Student: What is the target, and where does the binder sit?

Tutor: It is the protein component of ribonuclease P from a Chloroflexota bacterium. An antibody Fv is modelled against an arginine-rich helix and the neighboring strands and loops. Every effect on binding described here comes from computed structures and interface scores, not experiments.

Student: The target sequence is: MLPKRHRLTRSQDFTRARRFGRSSGSTLIALYLLPVRSSDIRIGFSVSKKIGKATIRNRVKRRMREAVRCHLPKLKPGQDLVFIARPAAAQASYGDLAEAIAHLLRRRGALVERMERAPNA

The starting antibody is: VH: QVQLVQSGGEVKKPGASVKVSCKASGYTFDDHDLSWVRQAPGQGLEWMGWIFPLIGETNYEQKFQGRVTMTTDTSTGTAYMELRSLTSDDTAVYYCARDYLRNPWSDPGENDAVWGQGTTVTVSS VL: DIQLTQSPDSLAVSLGERATINCKSSQSLYHDNIGKNALAWYQQKPGQPPKLLIYWASTRASGVPDRFSGSGSGTDFTLTISSLQAEDVAVYYCQQDGGDLYTFGGGTKVDIK

A model of the two together, with the target as the first chain:
């Protein structure tokens, strides 16, 4: 489970990030990224109702949280992120979900990359 | 290019229902809200609701709650708005619109204004 | 919910002169976490769907001429056409987006004097 400070806690903020954020998608997952003024990093998760039973939806949602949690140290500040699993995610392995999330984060420039240091800074 | 193409105009009697279609192309249909807006003759714009196809989420303006149903067919990229129990007050042009223009950080192509051409629904007694 | 009041209802302006349209919201449209006001301006010509001019109160949409500008914050917003052209004859609407619900203003008809 993500730390409380990294959760989208208001439904209005979830909807705003989803509606106003830049979209990016794969066959498994849609990502919506909204830059915000604060230095906060807040993350919301949802799943397509077409994925199936509640137990399957909860498993997919939990796996997405775990995959995103691995990136927390590298996420840029000042972002609201919403991840939504597509129906195909119901049959995906954890590895497939994790790879999809990593790809989407890179494509939207959501990660801080270490700059190579100049020799005589 | 992003396009929204709507079904043709309809004439209905009071008490009937109307179902307007909106065919989308040029973008990933499931990933974006689609709004329905109407305009009665000589009147302003009136927002009716939106649908988010990926999760089937809808939000209807209170005035239409209980009379409107918004649905999608993701295999064809088509949105539908059904308005029931029609009265003459429902005579209007009905628009579908993709809501992408509010993102100040979007790439230029993502900011294109996308409204359907409008569908005239006439309810005559 | 949030109501938008536009003024004036109609406006006649000479070619090349300034047109000013006001929109007042019943509640603040400022989104703290974004640092911007969720207010848009649309232009609608007869027989056409609306065209977006301004979003986030002051950002011009792609392809909109520099003579269109938006200003204001909180509850009071203004659309300015700095030098009215013949093609600017239209009805102008403000719109708010509170995240869940949308509201349009009543519209302002702009004509050439």
């Amino acid at each position: 489970m993500l730390p409380k400070r990294h959760r989208l806690t208001r439904s209005q903020d979830f909807t705003r990030a989803r509606r106003f954020g830049r979209s990016s998608g794969s066959t498994l997952i849609a990502l919506y990224l909204l830059p915000v003024r604060s230095s906060d990093i807040r993350i919301g998760f949802s799943v397509s109702k077409k994925i199936g039973k509640a137990t399957i939806r909860n498993r997919v949602k939990r796996r997405m949280r775990e995959a995103v949690r691995c990136h927390l140290p590298k996420l840029k500040p000042g972002q609201d992120l919403v991840f939504i699993a597509r129906p195909a995610a119901a049959q995906a392995s954890y590895g497939d979900l994790a790879e999809a999330i990593a790809h989407l984060l890179r494509r939207r420039g959501a990660l801080v990359e270490r700059m190579e240091r100049a020799p005589n800074a | 290019q992003v396009q929204l193409v709507q079904s043709g105009g309809e004439v209905k009697k009071p008490g009937a229902s109307v179902k307007v279609s909106c065919k989308a192309s040029g973008y990933t249909f499931d990933d974006h809200d689609l709004s329905w807006v109407r305009q009665a003759p000589g009147q302003g714009l009136e927002w009716m609701g939106w649908i988010f196809p990926l999760i089937g989420e809808t939000n209807y303006e209170q005035k239409f709650q209980g009379r409107v149903t918004m649905t999608t067919d993701t295999s064809t990229g088509t949105a539908y708005m059904e308005l029931r129990s029609l009265t003459s007050d429902d005579t209007a042009v009905y628009y579908c619109a993709r809501d992408y223009l509010r993102n100040p950080w979007s790439d230029p192509g993502e900011n294109d204004a996308v409204w359907g051409q409008g569908t005239t629904v006439t309810v005559s007694s | 919910d949030i109501q938008l009041t536009q003024s004036p209802d109609s406006l006649a302006v000479s070619l090349g002169e300034r047109a000013t349209i006001n929109c007042k919201s019943s509640q603040s449209l400022y989104h703290d976490n974004i640092g911007k006001n969720a207010l848009a301006w649309y232009q609608q010509k007869p027989g056409q769907p609306p065209k977006l001019l301004i979003y986030w109160a002051s950002t011009r949409a792609s392809g909109v001429p520099d003579r269109f500008s938006g200003s204001g914050s909180g509850t009071d917003f203004t659309l300015t056409i700095s030098s009215l052209q013949a093609e600017d004859v239209a009805v102008y609407y403000c719109q708010q987006d509170g995240g869940d619900l949308y509201t349009f203003g009543g519209g302002t008809k702009v004509d050439i004097k």

How are residues labelled?

Tutor: Numbering is sequential along each chain. H: and L: mark the heavy and light chains; target residues have no prefix. Each variant is compared with its parent, the best design so far.

Student: What happens with H:Asp33 to Trp, L:Asp97 to Leu and L:Tyr102 to Gln?

Tutor: The modelled interface deteriorates sharply, and no reliable pose emerges. In the parent, all three contact Arg19: the aspartates, in CDR-H1 and CDR-L3, through salt bridges, and the tyrosine through a hydrogen bond and packing. H:Asp33 also pairs with Arg18. Stripping away this charge complementarity is the likely problem.

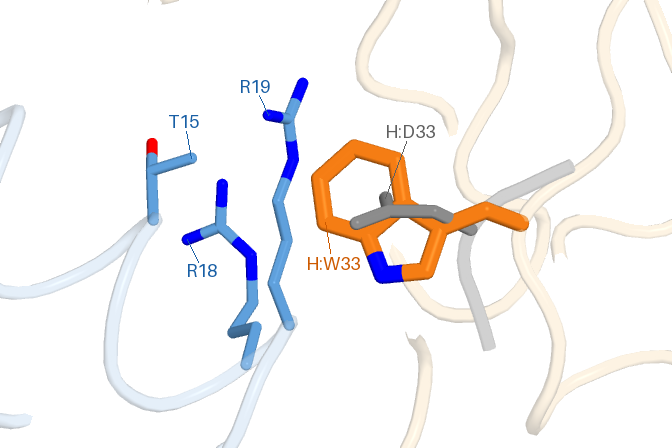
H:Asp33 to Trp near Thr15, Arg18 and Arg19, with the old side chain gray, the new one orange and target residues blue. Each close-up shows one of several predicted models, with close polar atoms joined by dashes; the text follows the consensus of the predictions, so the two can differ.

Student: And H:Asp31 to Tyr with L:Ile34 to Leu?

Tutor: Predicted affinity decreases. In CDR-H1, the tyrosine packs around Ser23 and Tyr32 but trades a salt bridge to Arg86 for a hydrogen bond. The CDR-L1 leucine keeps contact with Leu34 and loses Arg16. Either swap could be responsible.

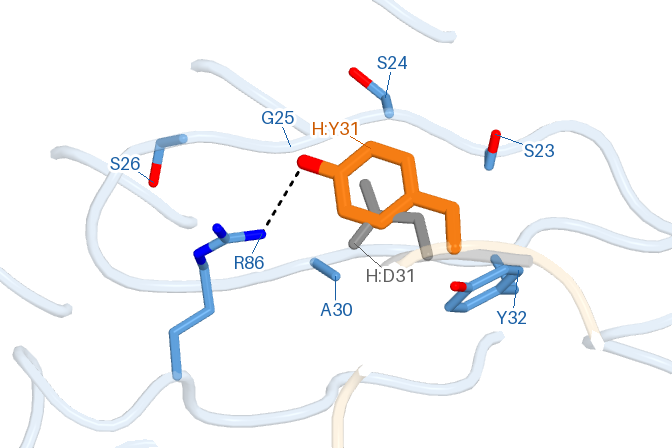
H:Asp31 to Tyr beside Ser23, Tyr32 and Arg86.

Student: What about H:Ser35 to Lys and H:Ile55 to Ala?

Tutor: They are predicted to be neutral, so the parent stays. H:35 makes no stable target contact either way, and H:55, in CDR-H2, only grazes Ser48 and its surroundings before and after.

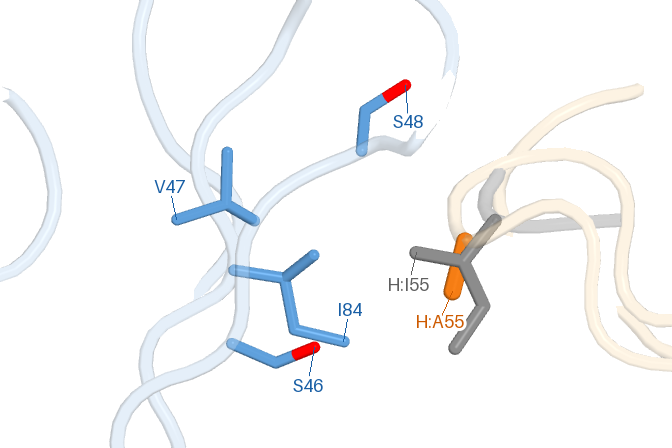
H:Ile55 to Ala near Ser46, Val47, Ser48 and Ile84.

Student: Take H:Asp33 to Leu, H:Asn103 to His and L:His31 to Gly.

Tutor: The calculation strongly disfavors them, and leaves the pose uncertain. Leucine cannot form the salt bridges to Arg18 and Arg19, and glycine lacks the side chain that held Arg16. H:Asn103 was peripheral. Losing H:Asp33 is a shared suspect with the first variant.

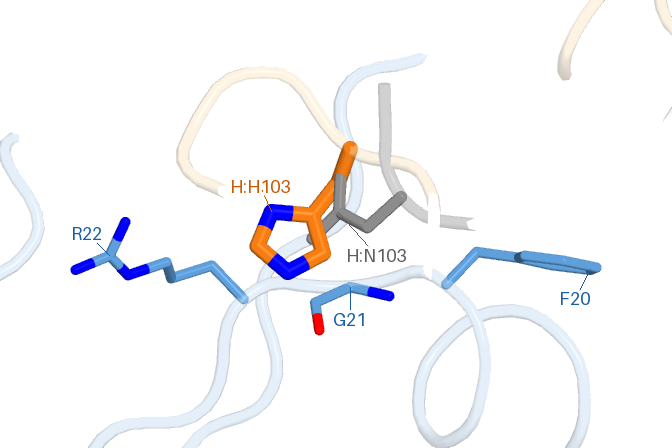
H:Asn103 to His near Phe20, Gly21 and Arg22.

Student: How about H:Asn103 to Lys with L:Asp32 to Ser?

Tutor: The modelled interface improves, making this the new parent. Both positions, in CDR-H3 and CDR-L1, only skim the target before and after, so their own contacts explain little. Elsewhere, H:Trp50 gains packing on Thr15, and H:Trp105 on Gly21 and Arg22, while some packing on Arg16 disappears.

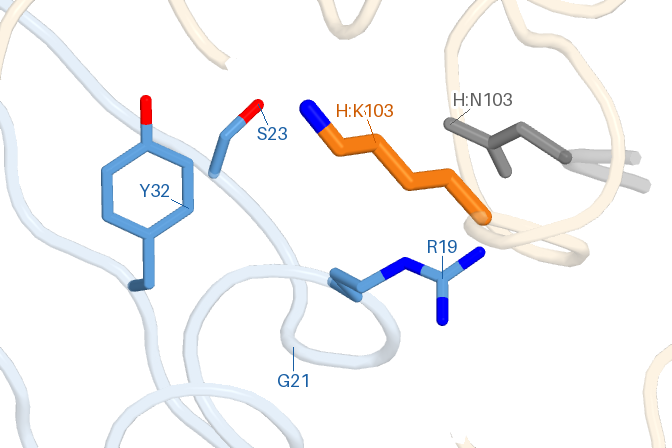
H:Asn103 to Lys near Gly21, Ser23 and Tyr32, with the old binder laid onto the new pose.

Student: What do H:Asp33 to Pro and L:Gly99 to Ile do?

Tutor: They are predicted to be deleterious. The CDR-L3 isoleucine adds packing on Gln12, Thr15 and Arg16 and keeps the backbone hydrogen bond to Arg19. But proline gives up the salt bridges to Arg18 and Arg19, which probably outweighs that gain.

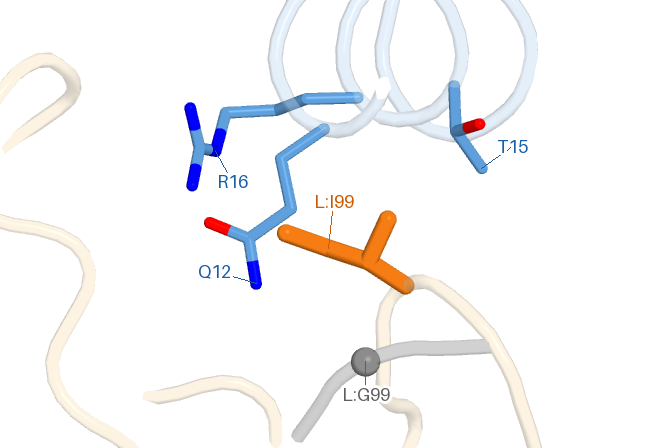
L:Gly99 to Ile beside Gln12, Thr15 and Arg16, with the old binder laid onto the new pose.

Student: And H:Gly56 to Asp with L:Ala38 to Val?

Tutor: Predicted affinity increases, and both carry forward. Neither old residue had a lasting target contact. Now the CDR-L1 valine packs against Phe20, a good hydrophobic match. The CDR-H2 aspartate lies near Lys49 and Lys50, where negative charge may help even without a salt bridge.

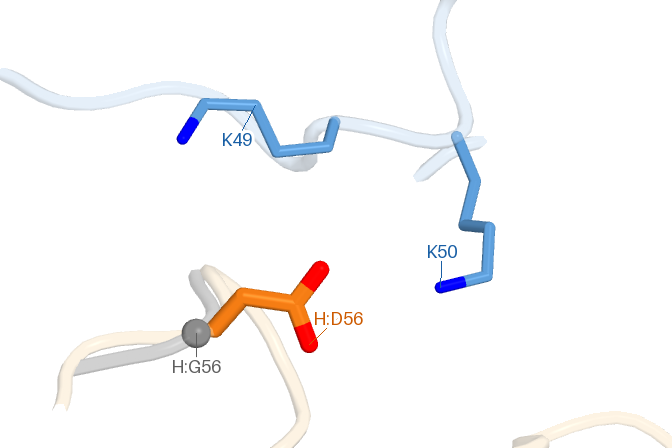
H:Gly56 to Asp near Lys49 and Lys50.

Student: What about H:Asp107 to Ser, L:Gly99 to Thr and L:Tyr102 to Ser?

Tutor: This combination is computed to be favorable and becomes the parent. Threonine packs on Gln12, Thr15 and Arg16, as isoleucine did, but here H:Asp33 remains. That packing may compensate for losing the contacts L:Gly99 and L:Tyr102 made with Arg19. H:107, in CDR-H3, has no persistent contact in either design.

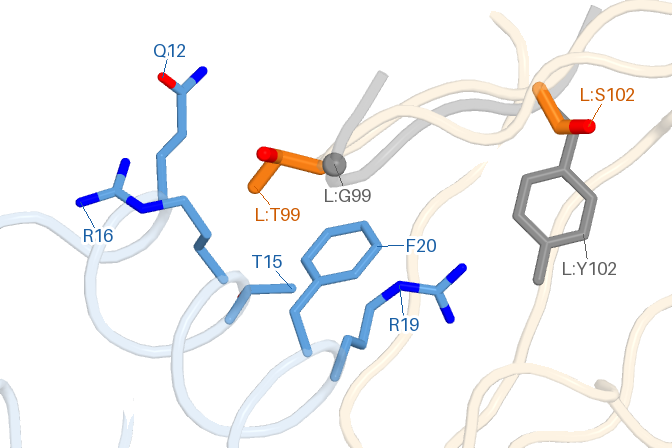
L:Gly99 to Thr and L:Tyr102 to Ser near Gln12, Thr15, Arg16, Arg19 and Phe20.

Student: How do H:Phe52 to Ser and L:Ile34 to Val fare?

Tutor: Predicted affinity decreases steeply. The CDR-H2 phenylalanine lay against Arg18, whereas serine hydrogen-bonds to Tyr32. Valine contacts Leu34 instead of Phe20. The pose shifts and H:Asp31 loses Arg86, suggesting that the larger side chains helped seat the antibody.

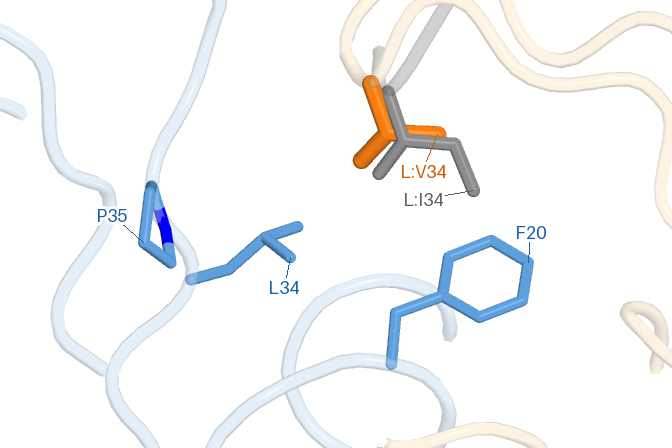
L:Ile34 to Val near Phe20, Leu34 and Pro35, with the old binder laid onto the new pose.

Student: And H:Asp31 to Pro with H:Arg102 to Lys?

Tutor: The calculation disfavors them. Proline makes a backbone hydrogen bond to Tyr32 but cannot pair with Arg86, although H:Asp30 takes that over. H:102 only brushes Arg19 either way. H:Ile55 also loses the packing it now has in the parent on Phe14, Ser46 and Ile84, which may contribute.

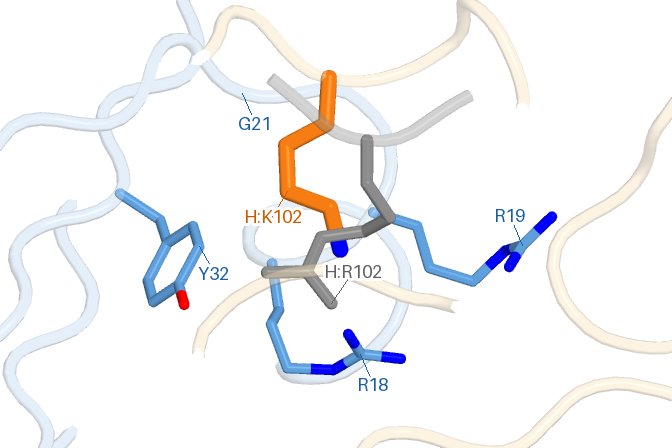
H:Arg102 to Lys near Arg18, Arg19, Gly21 and Tyr32.

Student: What about H:Leu54 to Ile and L:Asn33 to Ser?

Tutor: The modelled interface deteriorates. In CDR-H2, isoleucine preserves the backbone hydrogen bond to Ser48 and the packing on Ile84. In CDR-L1, serine still touches Leu34 but loses the hydrogen bond to the Pro35 backbone, perhaps because it is too short.

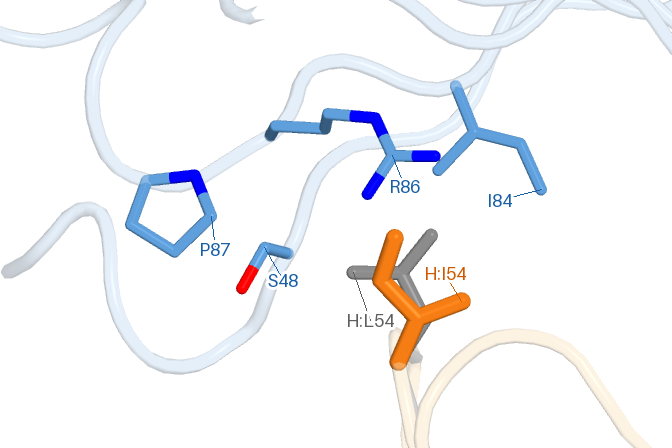
H:Leu54 to Ile beside Ser48, Ile84, Arg86 and Pro87.

Student: Take H:Phe52 to Glu with L:Ser32 to Asn.

Tutor: These are computed to be highly unfavorable. Glutamate forms a salt bridge with Arg18 and contacts Tyr32, but the pose moves, separating H:Asp33 from Arg18 and H:Asp31 from Arg86. L:32 stays marginal near Arg37. A new salt bridge can apparently come at the expense of existing ones.

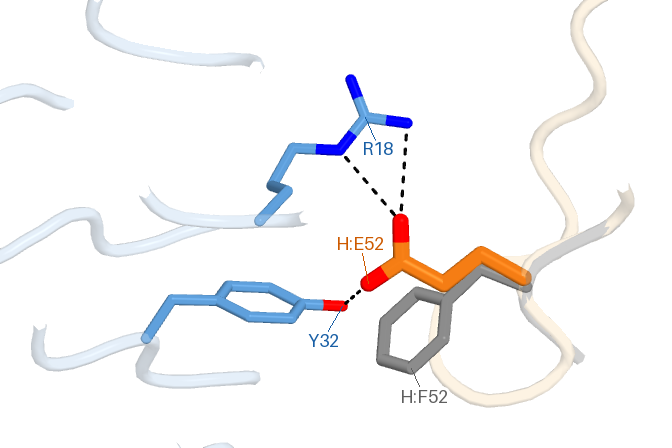
H:Phe52 to Glu beside Arg18 and Tyr32, with the old binder laid onto the new pose.

Student: And H:Phe52 to His with L:Asp97 to Thr?

Tutor: Predicted affinity decreases markedly. Histidine still packs on Arg18 and adds hydrogen bonds to it and Tyr32, while threonine loses the salt bridge to Arg19. Each replacement of H:Phe52 is more polar and reaches Tyr32, so a nonpolar ring may suit this spot, though no variant isolates it.

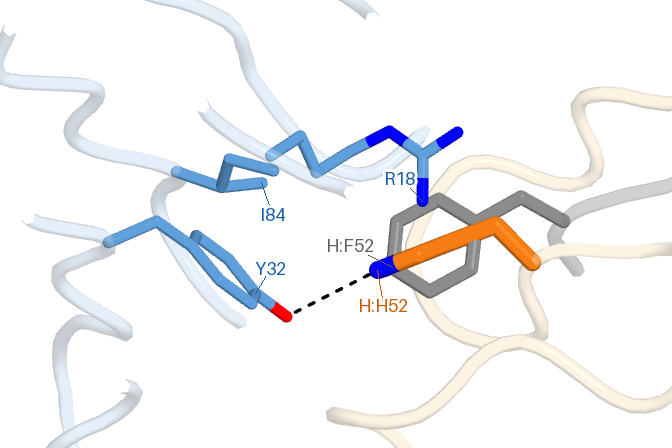
H:Phe52 to His near Arg18, Tyr32 and Ile84.

Student: What do H:Leu54 to Pro and H:Asp99 to Gln do?

Tutor: They are predicted to be deleterious. Proline exchanges the Ser48 and Ile84 contacts for a backbone hydrogen bond with Lys49. In CDR-H3, uncharged glutamine cannot keep the salt bridge to Arg19. Both losses could matter.

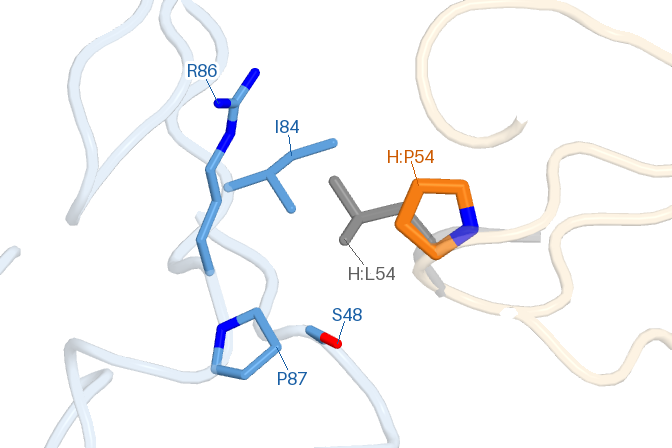
H:Leu54 to Pro near Ser48, Ile84, Arg86 and Pro87.

Student: How about H:Asp31 to Tyr with H:Trp50 to Tyr?

Tutor: The modelled interface deteriorates greatly. H:Tyr31 hydrogen-bonds to and packs on Arg86, leaving the salt bridge to H:Asp30, which again seems an inadequate substitute. In CDR-H2, the smaller ring of H:Tyr50 keeps Arg19 but loses Thr15.

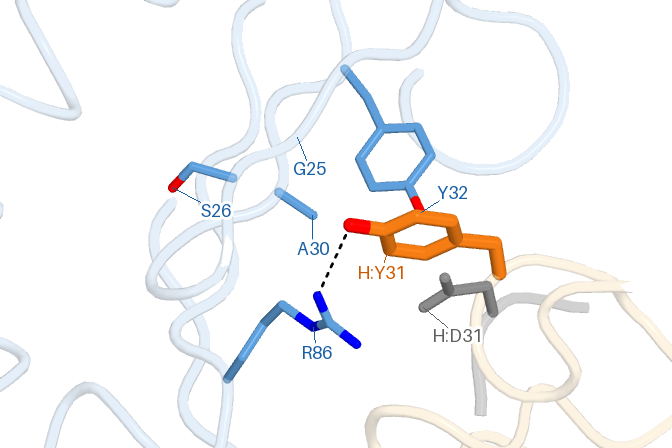
H:Asp31 to Tyr near Gly25, Ala30, Tyr32 and Arg86.

Student: Which design is best overall?

Tutor: The one carrying H:Gly56 to Asp, H:Asn103 to Lys, H:Asp107 to Ser, L:Asp32 to Ser, L:Ala38 to Val, L:Gly99 to Thr and L:Tyr102 to Ser. Its interface is confidently modelled, and its predicted affinity is far above the start's.

Its sequence is: VH: QVQLVQSGGEVKKPGASVKVSCKASGYTFDDHDLSWVRQAPGQGLEWMGWIFPLIDETNYEQKFQGRVTMTTDTSTGTAYMELRSLTSDDTAVYYCARDYLRKPWSSPGENDAVWGQGTTVTVSS VL: DIQLTQSPDSLAVSLGERATINCKSSQSLYHSNIGKNVLAWYQQKPGQPPKLLIYWASTRASGVPDRFSGSGSGTDFTLTISSLQAEDVAVYYCQQDGTDLSTFGGGTKVDIK

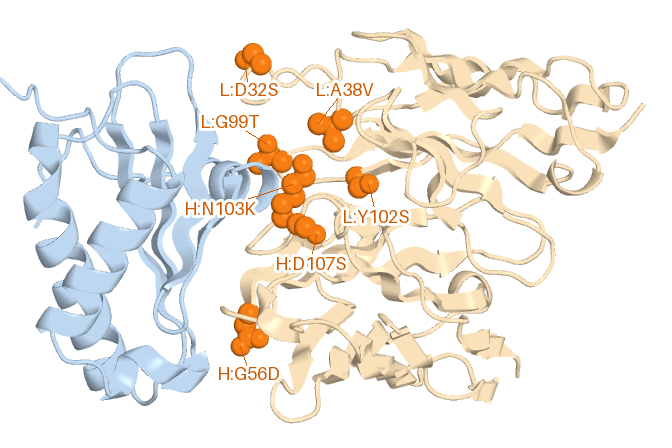
The final complex, with the target pale blue, the binder pale orange and side chains that differ from the start as orange spheres.

Student: So what does this target want from a binder?

Tutor: The swaps came in groups, so individual roles are inferred. The predictions favor carboxylates facing the arginines: H:Asp33 at Arg18 and Arg19, H:Asp99 and L:Asp97 at Arg19, and H:Asp31 at Arg86. They also favor aromatic packing from H:Phe52 on Arg18 and H:Trp50 on Thr15 and Arg19. Around these, they favor aliphatic contacts from L:Ile34 and L:Val38 on Phe20 and H:Leu54 on Ile84, with L:Thr99 against the helix and L:Asn33 reaching the Pro35 backbone. They disfavor removing those aspartates, even for extra packing, and replacing the aromatics with smaller or more polar side chains.